Changes to an antibody Fv against a Microvirus nonstructural protein

The target was a nonstructural protein from Microvirus sp.: MKLKLFVVYDAKTESYGVPFFRDFTANAIREWAEVASNKSDKQNQIAKFPADFNLFEIGSFEQATGSLEIYEAKYSLGLASEHVKQDLVPQN

The starting Fv, with its heavy (HC) and light (LC) chains each numbered sequentially, was: VH: EVQLVESGGGLVQPGGSLRLSCAASGFSFFIYSMNWVRQAPGKGLEWVANIDGLQGTTYYVDSVRGRFTISRDNAKNSLYLQMNSLRAEDTAVYYCARGPMEMLPSDSNEFYYWGQGTLVTVSS VL: DIQMTQSPSTLSASVGDRVTITCRASQSISSNLAWYQQKPRKAPKLLIYKASTLESGVPSRFSGSGSGTEFTLTISSLQPDDFATYYCQQDNSYPFTFGGGTKVEIK

Modelled complex:
Amino acid sequence: MKLKLFVVYDAKTESYGVPFFRDFTANAIREWAEVASNKSDKQNQIAKFPADFNLFEIGSFEQATGSLEIYEAKYSLGLASEHVKQDLVPQN
Amino acid sequence: EVQLVESGGGLVQPGGSLRLSCAASGFSFFIYSMNWVRQAPGKGLEWVANIDGLQGTTYYVDSVRGRFTISRDNAKNSLYLQMNSLRAEDTAVYYCARGPMEMLPSDSNEFYYWGQGTLVTVSS
Amino acid sequence: DIQMTQSPSTLSASVGDRVTITCRASQSISSNLAWYQQKPRKAPKLLIYKASTLESGVPSRFSGSGSGTEFTLTISSLQPDDFATYYCQQDNSYPFTFGGGTKVEIK
């Protein structure tokens, strides 16, 4: 199985968080959207400043061979602000 | 609002077992490291164990290694401490404490949110 | 393990006094030190993190300083609400360790 490797970039500190693996890129994107949308946690800096944080896929790990591939360029999965769910229709 | 609520404390004999739970709400539980911190009656604070949310890595203070198991269930927003081979010196109030958000760069591990604690008494 | 030596263990003071509590680490912890306040039968409350950064909602009479191995918590003018026990904690490396505590009592 090929695991995908991700990092979060913080534009204000110009640094990256600790890398983490997921089975599928879609799972990482779903988690990213959840974190970006949870504004009720006042200590959640990602939801507070969603334009400052970018999720990148940076490589993969093949469990069958132990081979780690790091991409030549980090692949952006978008700013947290691009994943915040918004209501476009007034609530009745 | 962020809430942490411990449960599962009680009276147990030396050599016995007990499982503590901490119910979390008001935040994205899976991205935070979670900790157990204890305080013996009339004594200071002692960090016990940590589990990260993204990878599930665990750390323990030496006095509990091999006897205590920290675990979490991110689907249930719950943290656990399985305590086996309990000793009199394990008598304490046990607090659940939230560590830093794991997706972000951080070089510190302060505990901003704490539960109210649950008392464990190990006595014959 | 990093030992945290906190002094004094008990401190008697009056309202309005300047109070200083010290914490010494057995090896450098950079600025990775937190200060907590605890009142009887309550959970600890974070006051200061990264040695000197005041947590939101904490009164400005609290301040922290230091780096490396020597750290201080200062209360510039003690108030009735400040009679409590104070703990330092290093959060630089596992296992995270606390100082022994300083009980601030009314004189």

All structures and effects described here came from computational prediction and may not reflect real binding.

In the first design, HC p.Leu54Asp kept predicted binding steady. The leucine, in CDR-H2, had rested against target Phe20 and made a backbone hydrogen bond to target Arg22. Aspartate gave up both and formed a salt bridge with that arginine. The charge pair apparently repaid about what was lost, and the starting Fv remained the baseline.

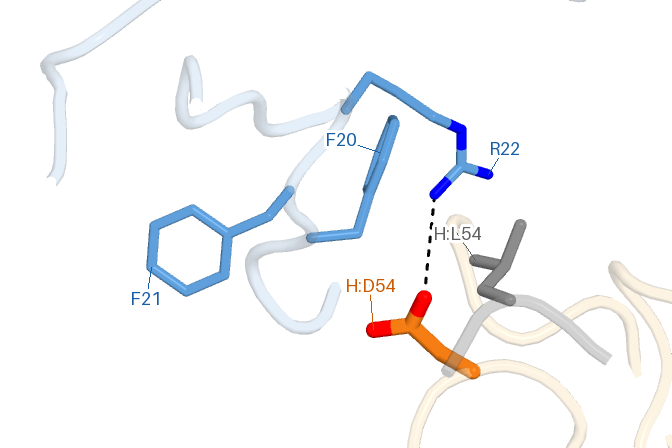
HC p.Leu54Asp is shown with target Phe20, Phe21 and Arg22, with the old side chain in gray, the new one in orange and target residues in blue. Each close-up shows one of several predicted models, with close polar atoms joined by dashes; a bond that most other predictions lack is treated as absent in the text.

Following HC p.Ile31Phe, the Fv was expected to bind more tightly. In CDR-H1, isoleucine had touched only target Val35, whereas phenylalanine also reached target Phe20 and Glu31. The larger ring probably helped by bridging the target's helix and strand. Nearby, HC Phe30 shifted from target Glu31 to Phe20, and HC Leu54 picked up target Val18. This design became the baseline.

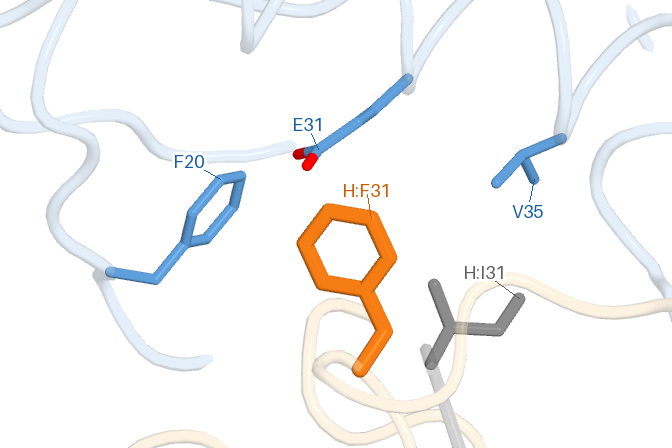
HC p.Ile31Phe is shown with target Phe20, Glu31 and Val35.

HC p.Phe111Asn left the modelled hold on the target looser. Neither residue at this CDR-H3 position made a lasting contact with the target, and LC Glu55 even gained a hydrogen bond to target Gln43, so the contacts did not explain the result. The phenylalanine may have supported the loop from within the antibody, and it was retained.

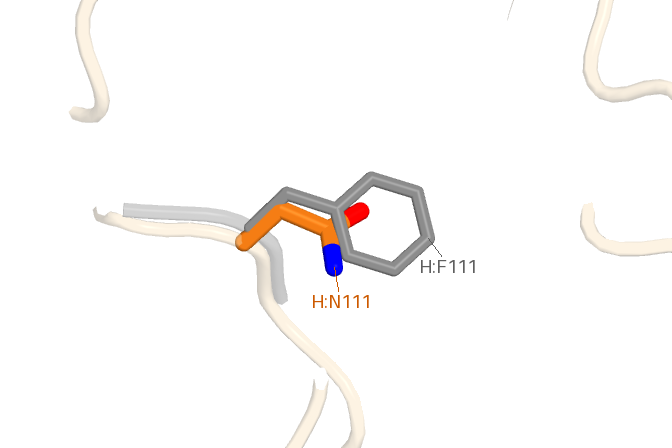
HC p.Phe111Asn is shown, with no target residue near enough to draw.

With HC p.Ser28Leu in place, the model suggested better binding. The small CDR-H1 serine had only grazed target Glu31, Glu34 and Val35 in the baseline, while leucine settled against both glutamates. Glutamate has a hydrocarbon stem beneath its charge, which plausibly gave leucine a surface to lie on. Some neighboring contacts lapsed, including that of HC Phe31 with target Val35, but the change was carried into the baseline.

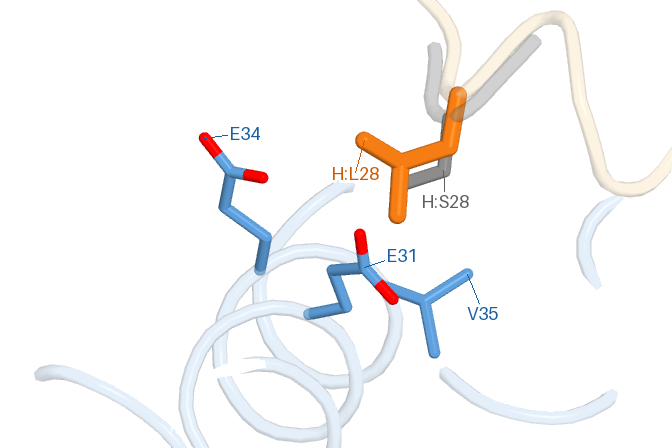
HC p.Ser28Leu is shown with target Glu31, Glu34 and Val35.

For HC p.Leu104Ala, the prediction was essentially no difference in binding. This CDR-H3 leucine had lain against a hydrophobic cluster of target Val8, Ile46 and Phe53, of which alanine reached only Ile46. New contacts from HC Leu28 and HC Met101 to target Val35 may have compensated, or leucine may have been getting little from the site. The baseline stood.

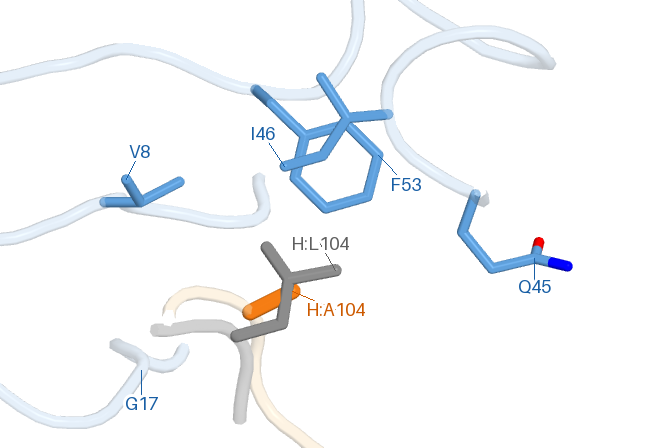
HC p.Leu104Ala is shown with target Val8, Gly17, Gln45, Ile46 and Phe53.

In the next design, HC p.Tyr112Leu lowered predicted binding. Leucine met the same target loop residues as this CDR-H3 tyrosine, Lys42 and Gln43, and HC Arg98 added a hydrogen bond to target Gln43. The contacts alone therefore gave no reason for the decline, although a flat ring may cover those long polar side chains better than a branched aliphatic group. Tyrosine stayed.

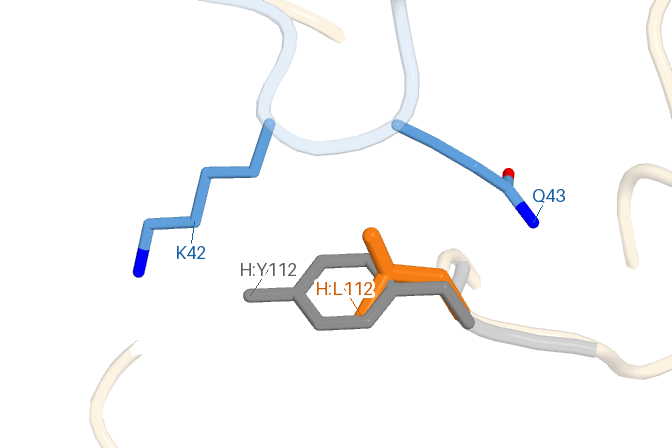
HC p.Tyr112Leu is shown with target Lys42 and Gln43.

After HC p.Tyr112Thr, the Fv was expected to bind less tightly than the baseline. The short threonine kept target Gln43 but lost Lys42, and the adjacent HC Tyr113 lost its hydrogen bond to the backbone of that lysine. HC Leu104 also slipped off target Val8. A hydroxyl on a small side chain seemed a poor substitute for the ring, and the change was dropped.

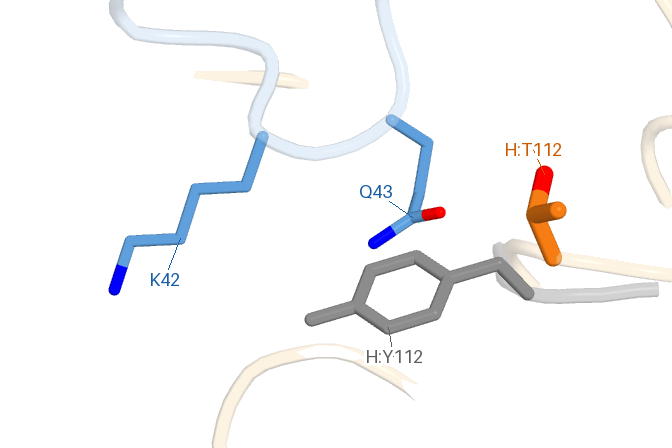
HC p.Tyr112Thr is shown with target Lys42 and Gln43.

HC p.Leu104Lys left the computed grip about as it was. Lysine lost target Val8, kept Ile46 and Phe53, and added Gln45, presumably using its long methylene chain much as leucine used its own carbons. HC Glu102 gained a main-chain hydrogen bond with target Val18, and HC Met103 reached target Ile46. With no net benefit, the baseline kept leucine.

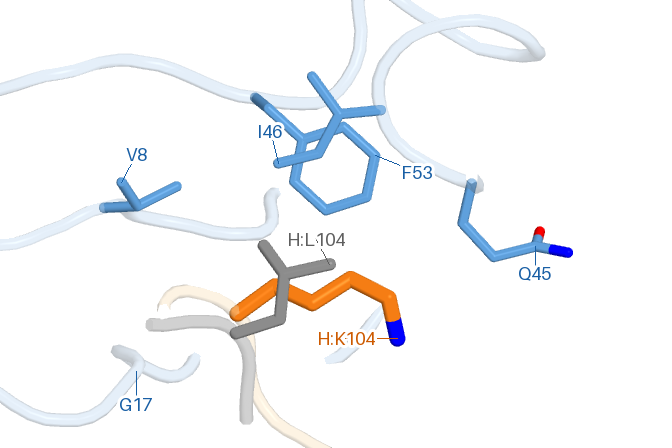
HC p.Leu104Lys is shown with target Val8, Gly17, Gln45, Ile46 and Phe53.

With HC p.Tyr113His, binding looked far worse in the model. At the end of CDR-H3, the tyrosine had leaned on target Gln43 and hydrogen bonded to the backbone of target Lys42. Histidine kept only the glutamine contact, probably being too short to reach the backbone. HC Tyr112 also lost target Lys42, and HC Phe31 traded target Phe20 for Val35. The change was not kept.

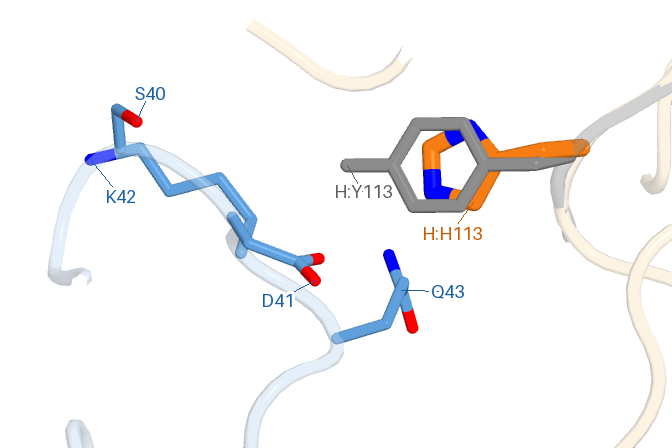
HC p.Tyr113His is shown with target Ser40, Asp41, Lys42 and Gln43.

The predicted effect of HC p.Tyr112Trp on binding was neutral. Tryptophan covered target Lys42 and Gln43 as tyrosine had, while HC Arg98 gained a hydrogen bond to the glutamine and LC Glu55 a salt bridge with the lysine. Set beside leucine and threonine, this suggested that the position needed an aromatic face, with no reward for a bigger one. The baseline was unchanged.

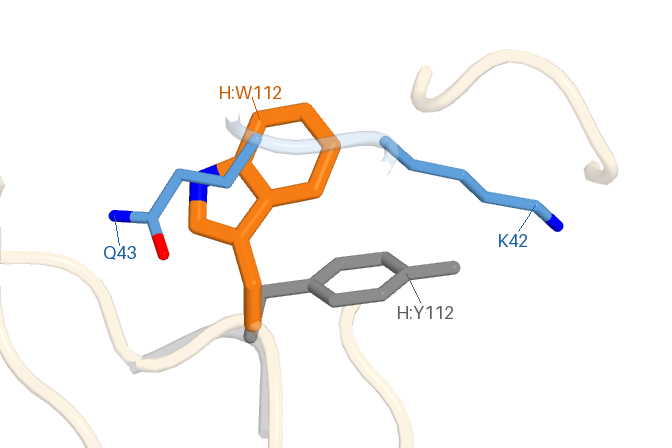
HC p.Tyr112Trp is shown with target Lys42 and Gln43.

Next, HC p.Phe27Asn weakened predicted binding. The CDR-H1 phenylalanine had only brushed target Asn38 and Asp41, and asparagine made a hydrogen bond to Asn38. However, HC Gly26 lost its backbone hydrogen bond to that same residue, and HC Leu28 moved from target Glu31 and Glu34 to Val35, Asn38 and Asp41. The ring had probably been holding the loop in shape, and it stayed in the baseline.

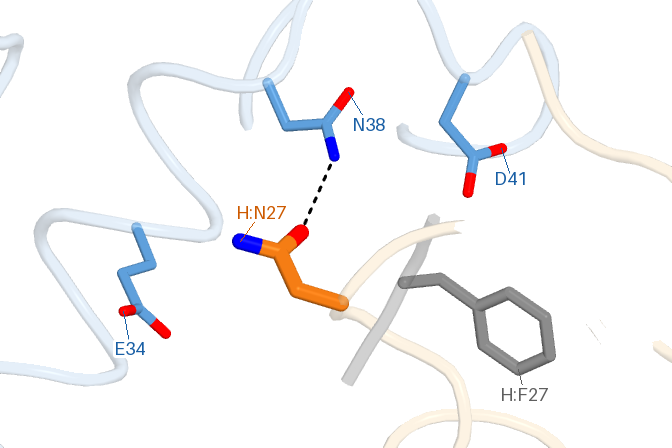
HC p.Phe27Asn is shown with target Glu34, Asn38 and Asp41.

Following HC p.Leu104Ile, the Fv was predicted to bind more tightly. Isoleucine kept leucine's contacts with target Val8, Ile46 and Phe53 and added Gln45. HC Glu102 formed its main-chain hydrogen bond with target Val18, and HC Met103 reached target Ile46. Lysine had produced those same additions without benefit, so the advantage may have come from making them while keeping Val8, with an uncharged, beta-branched side chain. This design became the baseline.

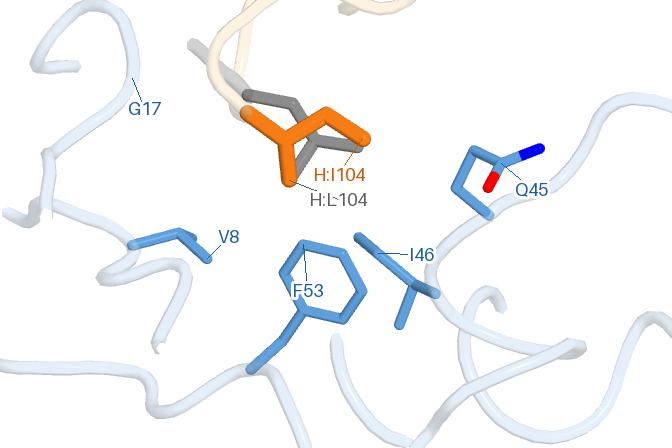
HC p.Leu104Ile is shown with target Val8, Gly17, Gln45, Ile46 and Phe53.

HC p.Tyr113Phe loosened the predicted hold on the target. Phenylalanine lay against target Asp41 and Gln43 but, lacking the hydroxyl, could not hydrogen bond to the backbone of target Lys42. As with histidine, HC Tyr112 also lost that lysine. Together the two variants pointed to the tyrosine hydroxyl as an anchor on this target loop, and tyrosine was kept.

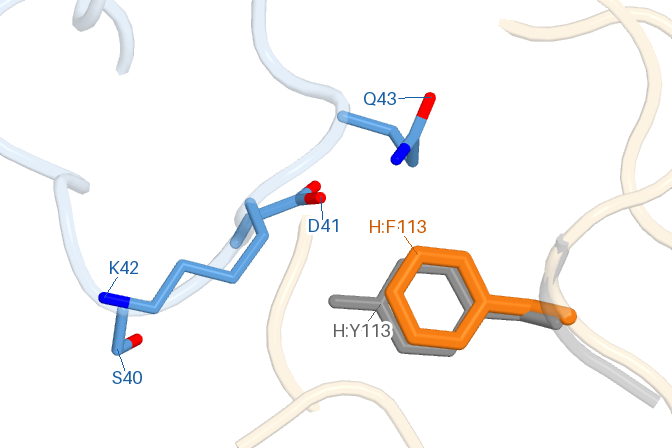
HC p.Tyr113Phe is shown with target Ser40, Asp41, Lys42 and Gln43.

With HC p.Ile104Tyr in place, the model indicated much poorer binding. Tyrosine kept target Gln45, Ile46 and Phe53 but lost Val8, a loss that alanine and lysine had tolerated. This time HC Pro105 also left target Asp10, and the hydrogen bonds from HC Glu102 to target Val18 and LC Glu55 to target Gln43 disappeared, though others formed elsewhere. The bulky, rigid ring probably displaced CDR-H3, and isoleucine remained.

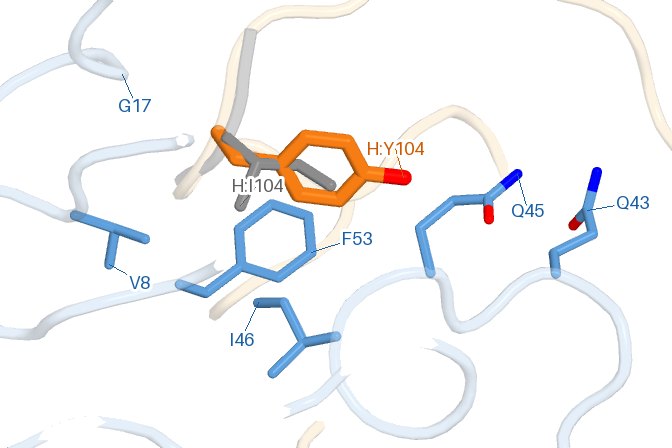
HC p.Ile104Tyr is shown with target Val8, Gly17, Gln43, Gln45, Ile46 and Phe53.

For HC p.Glu102Ser, the prediction was a decrease in binding. This CDR-H3 glutamate had paired its backbone with that of target Val18, which serine scarcely touched. HC Met103 also lost target Trp32, and HC Phe31 moved from target Phe20 to Val35. Since serine has the same backbone groups, the effect was presumably indirect, through the conformation of the loop. The change was discarded.

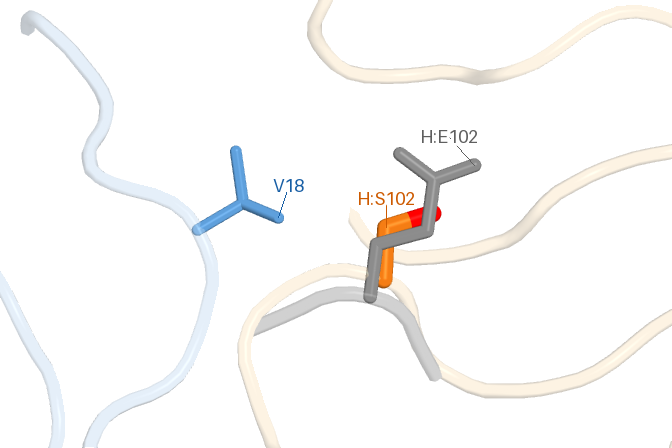
HC p.Glu102Ser is shown with target Val18.

The best design overall carried HC p.Ser28Leu, p.Ile31Phe and p.Leu104Ile. It was predicted to bind far better than the starting Fv, with a confidently modelled interface.

Its sequence was: VH: EVQLVESGGGLVQPGGSLRLSCAASGFLFFFYSMNWVRQAPGKGLEWVANIDGLQGTTYYVDSVRGRFTISRDNAKNSLYLQMNSLRAEDTAVYYCARGPMEMIPSDSNEFYYWGQGTLVTVSS VL: DIQMTQSPSTLSASVGDRVTITCRASQSISSNLAWYQQKPRKAPKLLIYKASTLESGVPSRFSGSGSGTEFTLTISSLQPDDFATYYCQQDNSYPFTFGGGTKVEIK

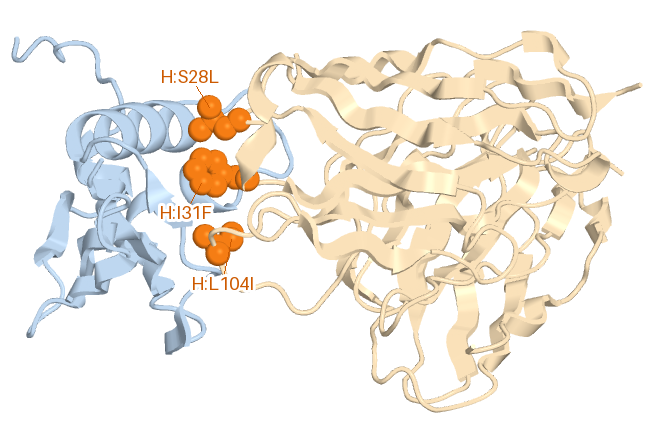
The final complex is shown with the target in pale blue, the Fv in pale orange and the side chains that differed from the start as orange spheres.

Taken together, the predictions favored a hydrophobic center supplied by CDR-H3. HC Met103 lay against target Val8, Phe20, Trp32 and Ile46, and HC Pro105 against target Asp10 and Ser15 to Gly17, although neither was varied. Between them, HC position 104 did best with isoleucine against target Val8, Gln45, Ile46 and Phe53, and tolerated leucine, alanine or lysine. In CDR-H1, the model preferred larger nonpolar side chains, with HC Leu28 on the target helix at Glu31 and Glu34 and HC Phe31 spanning target Glu31 and Phe20. HC position 54 accepted leucine or aspartate.

At the target loop from Asp41 to Gln43, the predictions favored tyrosine or tryptophan at HC position 112 and tyrosine, with its hydroxyl, at HC position 113. The untested HC Arg98 and LC Glu55 added polar links to target Asp41 and Gln43, respectively. The results argued against a bulky ring at HC position 104, against shortening HC Glu102 to serine, and against putting asparagine in place of HC Phe27 or Phe111, which seemed to matter despite having little or no contact with the target.